# Reshaping a minibinder against a fungal DUF1993 protein

The surface this binder covers has a helical face, where aromatic and aliphatic side chains lie among charged ones, and a turn between two strands that presents a leucine. It belongs to a DUF1993 domain-containing protein from *Penicillium malachiteum*. The binder is a four-helix protein of 75 residues.

Target sequence: MSSSLTVYDGTIVHAQGVLRTLFHLIEMAEQQPNPDALIQAKLHETMKPLKFQFFIITLLVERMLQMLAGREPVGSQDEVATYAGAKDLIQRLLTALAEVDKDTVERNGPVVTTTKLGLVELNKSGTEITTSMILPNLFFHLSTAYGILRKEGVTLVKKDYLYAFLYQDILPIQ

Starting binder: MSTIDELIAILRALMEEKGVDIDSDEDLARLADDLFDEVRANPGRYGPELRYFAEDLETFKDDAEFVRILRRYLS

Structure prediction before any mutation:
């Protein structure tokens, strides 16, 4: 019998992995020779810089917290314009995620409500929005942050991305 | 009354205040940036719905069908 994943395990726990990975990437970035230039670096001229990846990831986690647990934002988004501010906000978000009651998520997540996505109103649950929009978007921006750093010469391997997901003691690898 | 209509009213007011138009793709990119800046500068002024739209606009601003619909609403 394989493990049984709850709504909480598939959402809140993955957001923790994203934030822990992002924190690690930020630590690697600020140790580079020219970290102020690096925070402005882009994967492509038409894409947003590294600091925007910090910004949008934190906003998406706050959106998940609101959708699944009714939590209000924990800080000012101006903070993510610097490495220090981004790390401080990430720690506060990790604290907020750790405070989320698992039974609350299991109860609230499946409830279908009317919600807005872009210019449409959808009848979707928080679980559906989280798994189909918020999580994919989080992984896209985390990967973009990783890609920017890798392009700029930061020594990163696959483990730098995967470690926080594989070793959180929530989904043992068999 | 549709919550989309309320959102559009807020967007129109902000566009008028900021002198922003959406006639070009460059204008839409500026609108997305201006929305994030406005939400960031005024964290208690707007409900979460404007912040969520700014996130969604960033996601969809390169989708031609989304842009066509948005321009129709804002014209």
């Amino acid at each position: 019998m394989s493990s049984s994943l709850t709504v909480y395990d598939g959402t809140i726990v993955h957001a923790q992995g994203v934030l822990r990975t992002l924190f690690h990437l930020i630590e690697m970035a600020e140790q580079q020779p020219n970290p102020d230039a690096l925070i402005q670096a882009k994967l492509h001229e038409t894409m947003k810089p590294l600091k925007f990846q910090f910004f949008i990831i934190t906003l998406l986690v706050e959106r998940m917290l609101q959708m699944l647990a009714g939590r209000e934002p924990v800080g000012s988004q101006d903070e993510v314009a610097t490495y220090a501010g981004a790390k401080d906000l990430i720690q506060r978000l990790l604290t907020a995620l750790a405070e989320v009651d698992k039974d609350t998520v299991e109860r609230n997540g499946p409830v279908v409500t009317t919600t807005k996505l872009g210019l449409v109103e959808l009848n979707k649950s928080g679980t559906e929005i989280t798994t189909s929009m918020i999580l994919p978007n989080l992984f896209f921006h985390l990967s973009t942050a990783y890609g920017i750093l890798r392009k700029e010469g930061v020594t990163l391997v696959k483990k730098d991305y995967l470690y926080a997901f594989l070793y959180q003691d929530i989904l043992p690898i068999q | 009354m549709s919550t989309i209509d309320e959102l559009i009213a807020i967007l129109r007011a902000l566009m008028e205040e900021k002198g922003v138009d959406i006639d070009s793709d460059e204008d839409l990119a500026r609108l997305a940036d201006d929305l994030f800046d406005e939400v960031r500068a005024n964290p208690g002024r707007y409900g979460p719905e404007l912040r969520y739209f700014a996130e969604d606009l960033e996601t969809f601003k390169d989708d031609a069908e989304f842009v066509r619909i948005l321009r129709r609403y804002l014209s």

All structures and binding changes here are computed by a model, not measured. Each mutant is built on the running best and compared with it, and substitutions always refer to the binder.

## 1. Does R40F/F66Q raise, lower or preserve predicted binding?

It raises it greatly. On binder helix 2, R40 lay against the target's Q77 and D78. The pose now shifts, and F40 settles against target K51, F52 and F55, a plausible home for an aromatic ring. On helix 4, the new glutamine keeps touching target L119.

The binder's salt bridge to target K48 also passes from D33 to D37. With so much moving, neither substitution can take sole credit. Both carry forward into the running best.

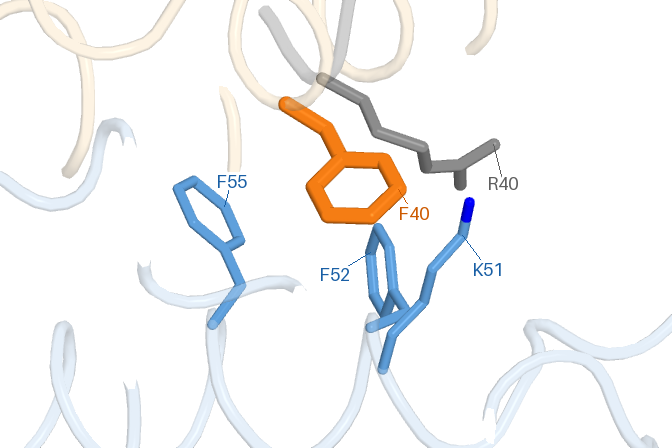
R40F near target K51, F52 and F55, with the old binder laid onto the new pose, the old side chain gray, the new one orange and target residues blue. Each close-up shows one of several predicted models, with close polar atoms joined by dashes; the text follows the consensus of the predictions, so the two can differ.

## 2. How does I4R/E65A look for binding?

Poor: predicted binding deteriorates. On binder helix 1, I4 rested against target K116. Arginine forms a salt bridge with target E121 but puts a positive charge beside that lysine, which may cancel the benefit. On helix 4, alanine hardly reaches target V120, which E65 packed against. Binder E55 also loses its salt bridge to target R63. The pair is dropped.

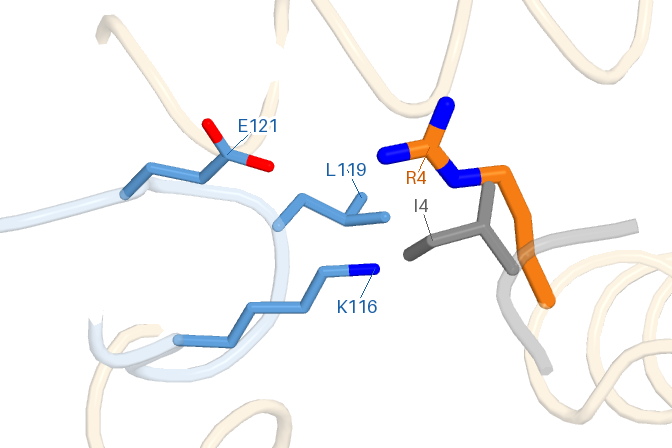
I4R beside target K116, L119 and E121.

## 3. If E49D/Y52F were made, would binding suffer?

No, it is predicted to hold about steady. Both positions lie on binder helix 3. Removing the Y52 hydroxyl gives up hydrogen bonds to target Q66 and the backbone of target E62 and R63, but the ring still lies on target L59 and R63. Meanwhile D49 hydrogen-bonds to target Q66, which E49 only grazed, and may compensate. The running best stays unchanged.

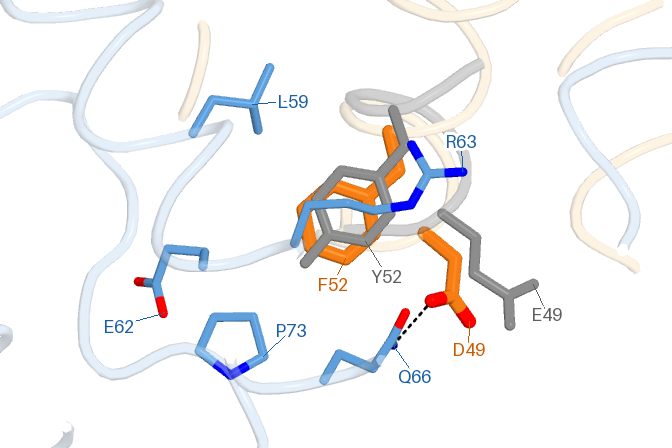
Y52F and E49D with target L59, E62, R63, Q66 and P73.

## 4. Where does V39I/P48E land relative to the running best?

Below it in predicted binding. Binder P48, early in helix 3, touches target P73. Glutamate keeps that contact but brings a negative charge near target E72, a likely source of repulsion. On helix 2, V39 only brushed target F55, and isoleucine finds no lasting contact. Neither substitution is kept.

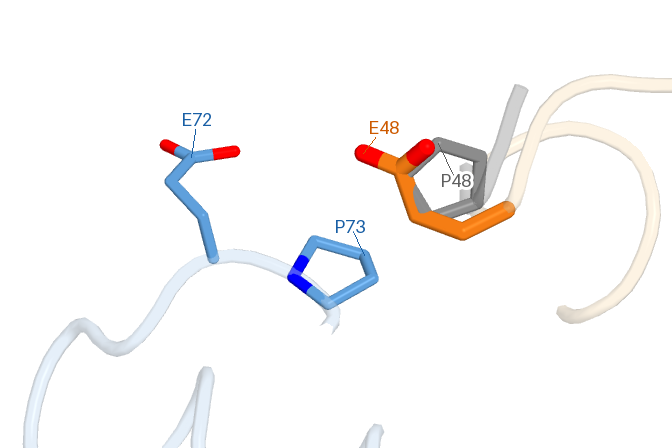
P48E next to target E72 and P73.

## 5. Does D56E/I69V raise, lower or preserve predicted binding?

It lowers it sharply, and the model cannot place the binder with confidence. D56, on binder helix 3, links two parts of the target: it forms a salt bridge with R63, packs against L117 and G118, and hydrogen-bonds to the G118 backbone. Glutamate keeps the charge but may be too long for that arrangement.

Valine also trims binder I69, which lay against target L119 and V120. Either could contribute, and both are discarded.

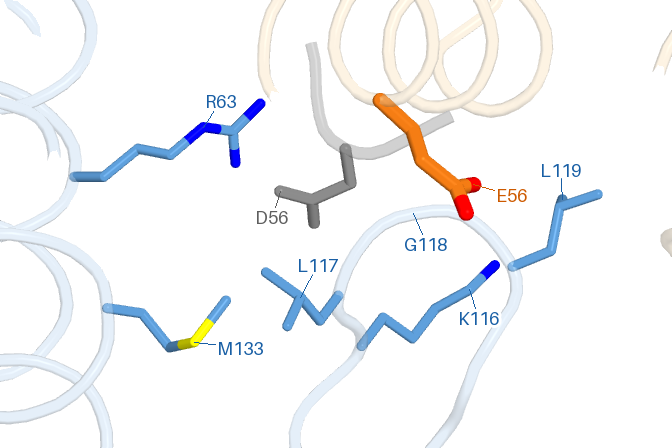
D56E among target R63, K116, L117, G118, L119 and M133.

## 6. How does F40R/Q66A look for binding?

Very poor: predicted binding falls steeply, and no reliable pose emerges. Restoring arginine takes the binder's ring off target K51, F52 and F55, while alanine removes the glutamine that touched target L119. Weakening two separate patches at once plausibly explains the loss, though their shares are unknown. The binder keeps F40 and Q66.

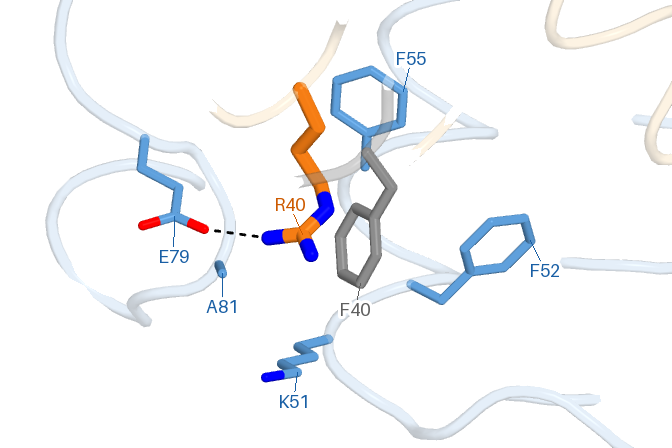
F40R with target K51, F52, F55, E79 and A81.

## 7. If F40I/D56M were made, would binding suffer?

Yes, heavily, by the model's estimate. Binder I40 touches target K48 and F52 but misses K51 and F55, suggesting that a branched side chain cannot cover what the ring did. Methionine at binder position 56 still touches target L117, but loses the salt bridge to R63 and the hydrogen bond to G118. Neighboring binder E55 lets go of target R63 too. The mutant is set aside.

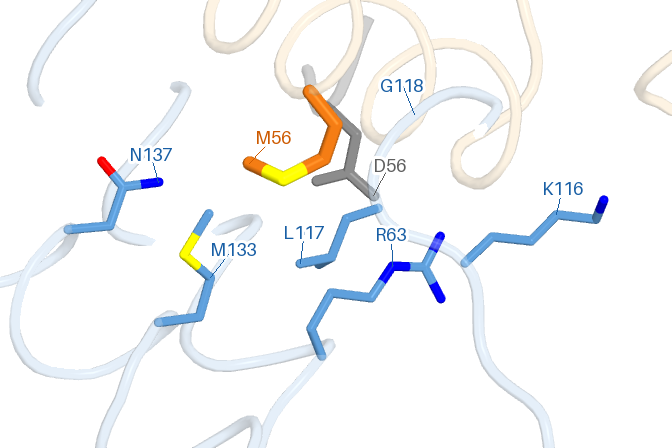
D56M near target R63, K116, L117, G118, M133 and N137.

## 8. Where does E49D/D56P land relative to the running best?

Far below it in the prediction. Binder P56 still lies against target L117 and G118 but makes neither of aspartate's polar interactions, and proline may distort helix 3. D49 has no stable target contact this time. Since E49D appeared in a neutral mutant earlier, D56P is the likelier cause. Neither carries forward.

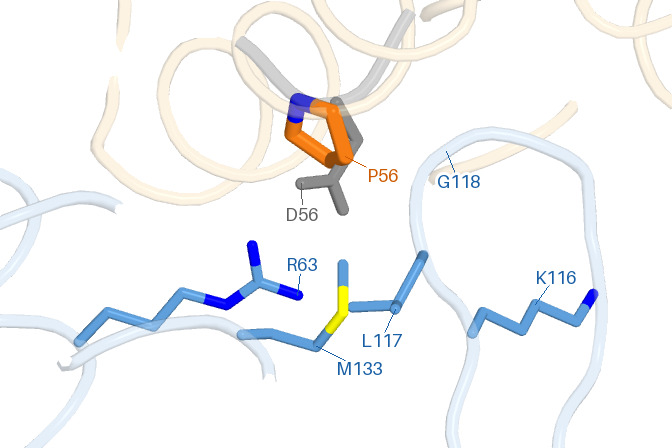
D56P beside target R63, K116, L117, G118 and M133.

## 9. Does F53P/L57Q raise, lower or preserve predicted binding?

It lowers it drastically, leaving the binder's placement uncertain. Binder F53 covered target G118 and L119, and L57, a turn further along helix 3, also met L119. The substitutions strip hydrophobic cover from that leucine and put a proline inside the helix, so both packing and fold may suffer. The running best stands.

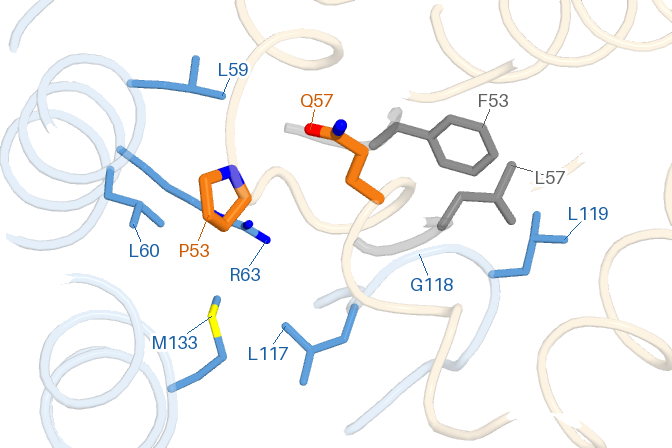
F53P and L57Q laid onto the earlier design's pose, with target L59, L60, R63, L117, G118, L119 and M133.

## 10. How does F36Y/E49K look for binding?

Unfavorable, with weaker binding expected. On binder helix 2, F36 sat against target F52, F55 and I56. Tyrosine keeps F52 but trades the others for K48, perhaps because its hydroxyl fits poorly in that nonpolar patch. Binder K49 only grazes target Q66, as glutamate did. Binder R51 and E55 also lose their salt bridges to target E62 and R63. Both substitutions are left behind.

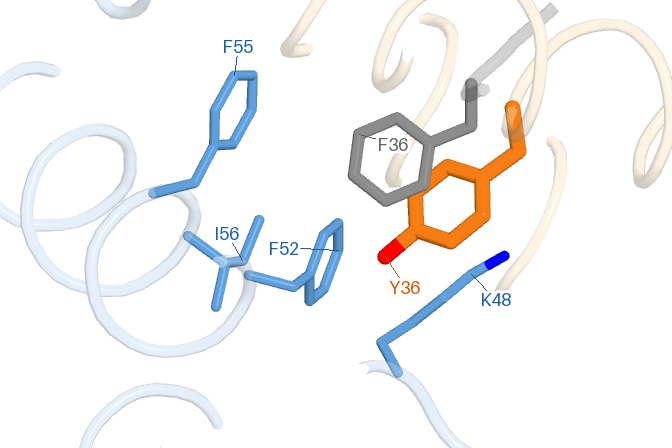
F36Y against target K48, F52, F55 and I56.

## 11. If Y52I/I69A were made, would binding suffer?

Yes, the model predicts it would. Isoleucine at binder position 52 touches only target R63, giving up tyrosine's packing on L59 and its hydrogen bonds. Binder A69 retains target L119 but no longer reaches V120. Binder Q66 gains hydrogen bonds to the target backbone, apparently too little to offset the smaller side chains. The pair is not kept.

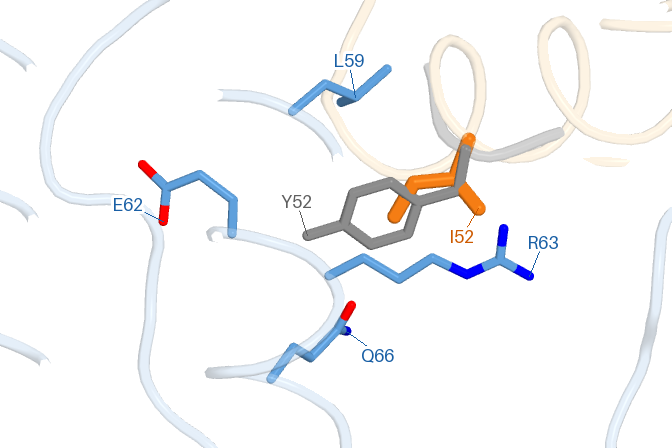
Y52I with target L59, E62, R63 and Q66.

## 12. Where does D37E/R51L land relative to the running best?

Far beneath it in computed binding. On binder helix 3, R51 lay on target L59 while forming a salt bridge with E62 and a hydrogen bond with Q77. Leucine keeps only the packing. Binder E37 preserves the salt bridge to target K48, so suspicion falls on the leucine, although the longer glutamate could also nudge the pose. Binder E55 again parts from target R63, and the mutant is dropped.

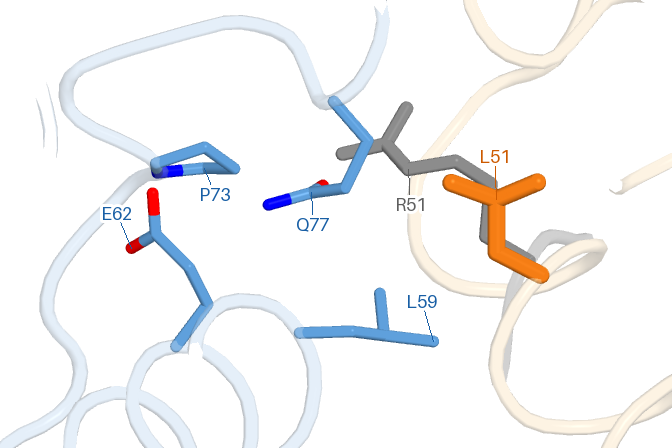
R51L near target L59, E62, P73 and Q77.

## 13. Does V39L/Y52F raise, lower or preserve predicted binding?

It lowers it. Phenylalanine at binder position 52 packs against target L59, E62 and R63 without tyrosine's hydrogen bonds, and now there is no D49 to engage target Q66. Binder L39 makes no lasting target contact, and binder P43 comes off target F55. Because Y52F was tolerated alongside E49D, the cost could come from V39L or from that missing compensation. Neither substitution stays.

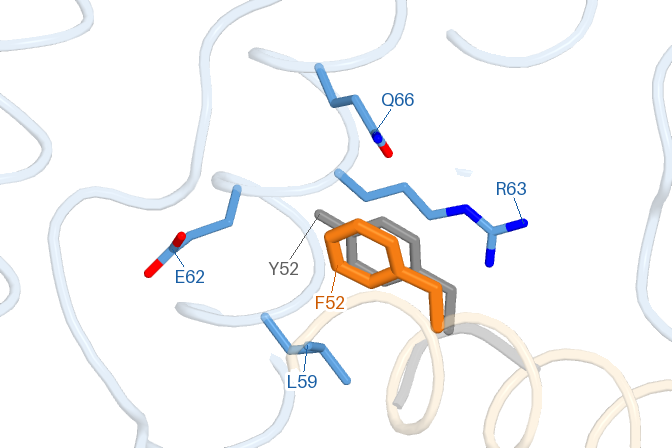
Y52F beside target L59, E62, R63 and Q66.

## 14. How does T3A/R51K look for binding?

Promising: predicted binding improves. Binder K51 retains the packing on target L59 and the hydrogen bond to Q77 without the salt bridge to E62, so that bridge seems dispensable. Position 3, on helix 1, has no stable target contact before or after.

Binder F60 gains target L117, and binder Q66 hydrogen-bonds to the backbone of target L119. Both contacts also appeared in weaker mutants, so they do not fully explain the gain. T3A/R51K becomes the running best.

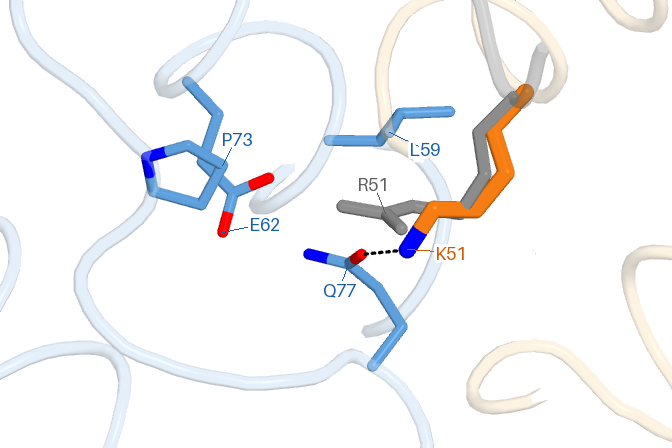
R51K with target L59, E62, P73 and Q77.

## 15. If K51L/Q66F were made, would binding suffer?

Yes, a large loss is predicted. Leucine at binder position 51 again keeps target L59 but cannot hydrogen-bond to Q77. Phenylalanine at binder position 66 moves onto target L117 and V120, giving up glutamine's packing on G118 and L119 and its backbone hydrogen bond. Both sites seem to prefer a polar tip, though neither is tested alone. The running best is retained.

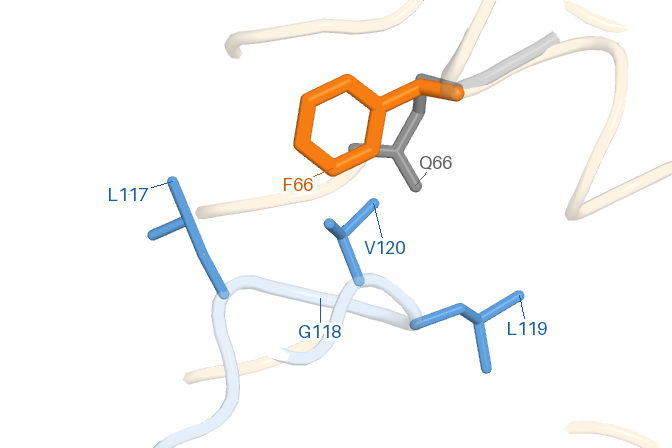
Q66F against target L117, G118, L119 and V120.

## 16. Where does F36I/P48F land relative to the running best?

Above it in predicted binding. Where binder P48 touched only target P73, phenylalanine spreads across L59, E62, P73, G75, S76 and Q77, filling space between a target helix and loop. Binder I36 keeps target F52 but loses F55, and binder K51 now packs against target Q77 instead of hydrogen-bonding to it. The new ring is the likelier source of the gain, though it is not isolated. Both substitutions are kept.

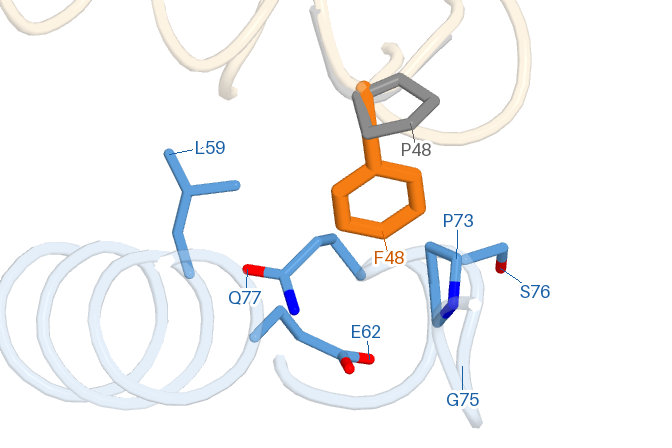
P48F among target L59, E62, P73, G75, S76 and Q77.

## What this target wants from a binder

The best design overall carries T3A/F36I/R40F/P48F/R51K/F66Q. It has a confidently modelled interface and is predicted to bind far better than the start.

Final binder: MSAIDELIAILRALMEEKGVDIDSDEDLARLADDLIDEVFANPGRYGFELKYFAEDLETFKDDAEQVRILRRYLS

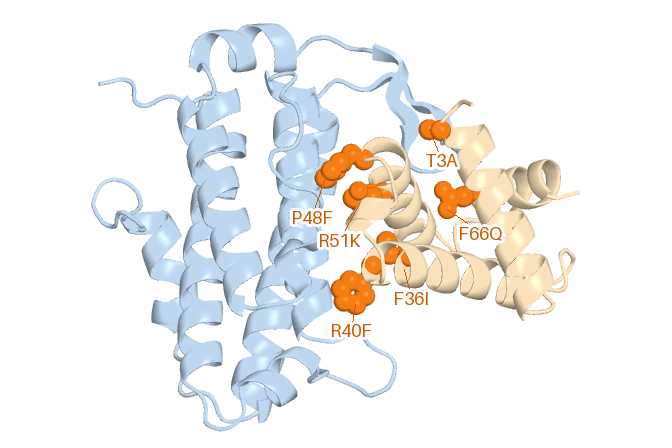
The final complex, with the target pale blue, the binder pale orange and side chains that differ from the start as orange spheres.

The predictions favor aromatic rings on the target's helical face: binder F40 against target K51, F52 and F55, binder F48 between target L59 and the P73–Q77 loop, and binder Y52 over target L59 and R63. At binder position 36, phenylalanine or isoleucine can cover target F52.

Around target L119, they favor hydrophobic cover from binder F53, L57 and I69, with Q66 reaching the target backbone. Binder D56 appears especially important, linking target R63 to G118, and every mutant replacing it fares far worse. Binder E55 also pairs with target R63, and binder D37 with target K48. Position 51 seems to need a long side chain with a polar tip, such as lysine, reaching across target L59 to Q77.

The predictions argue against like charges beside target K116 or E72, prolines in the middle of binder helix 3, leucine at binder position 51 and larger side chains at binder position 39. Since every substitution comes in a pair, these preferences remain inferences.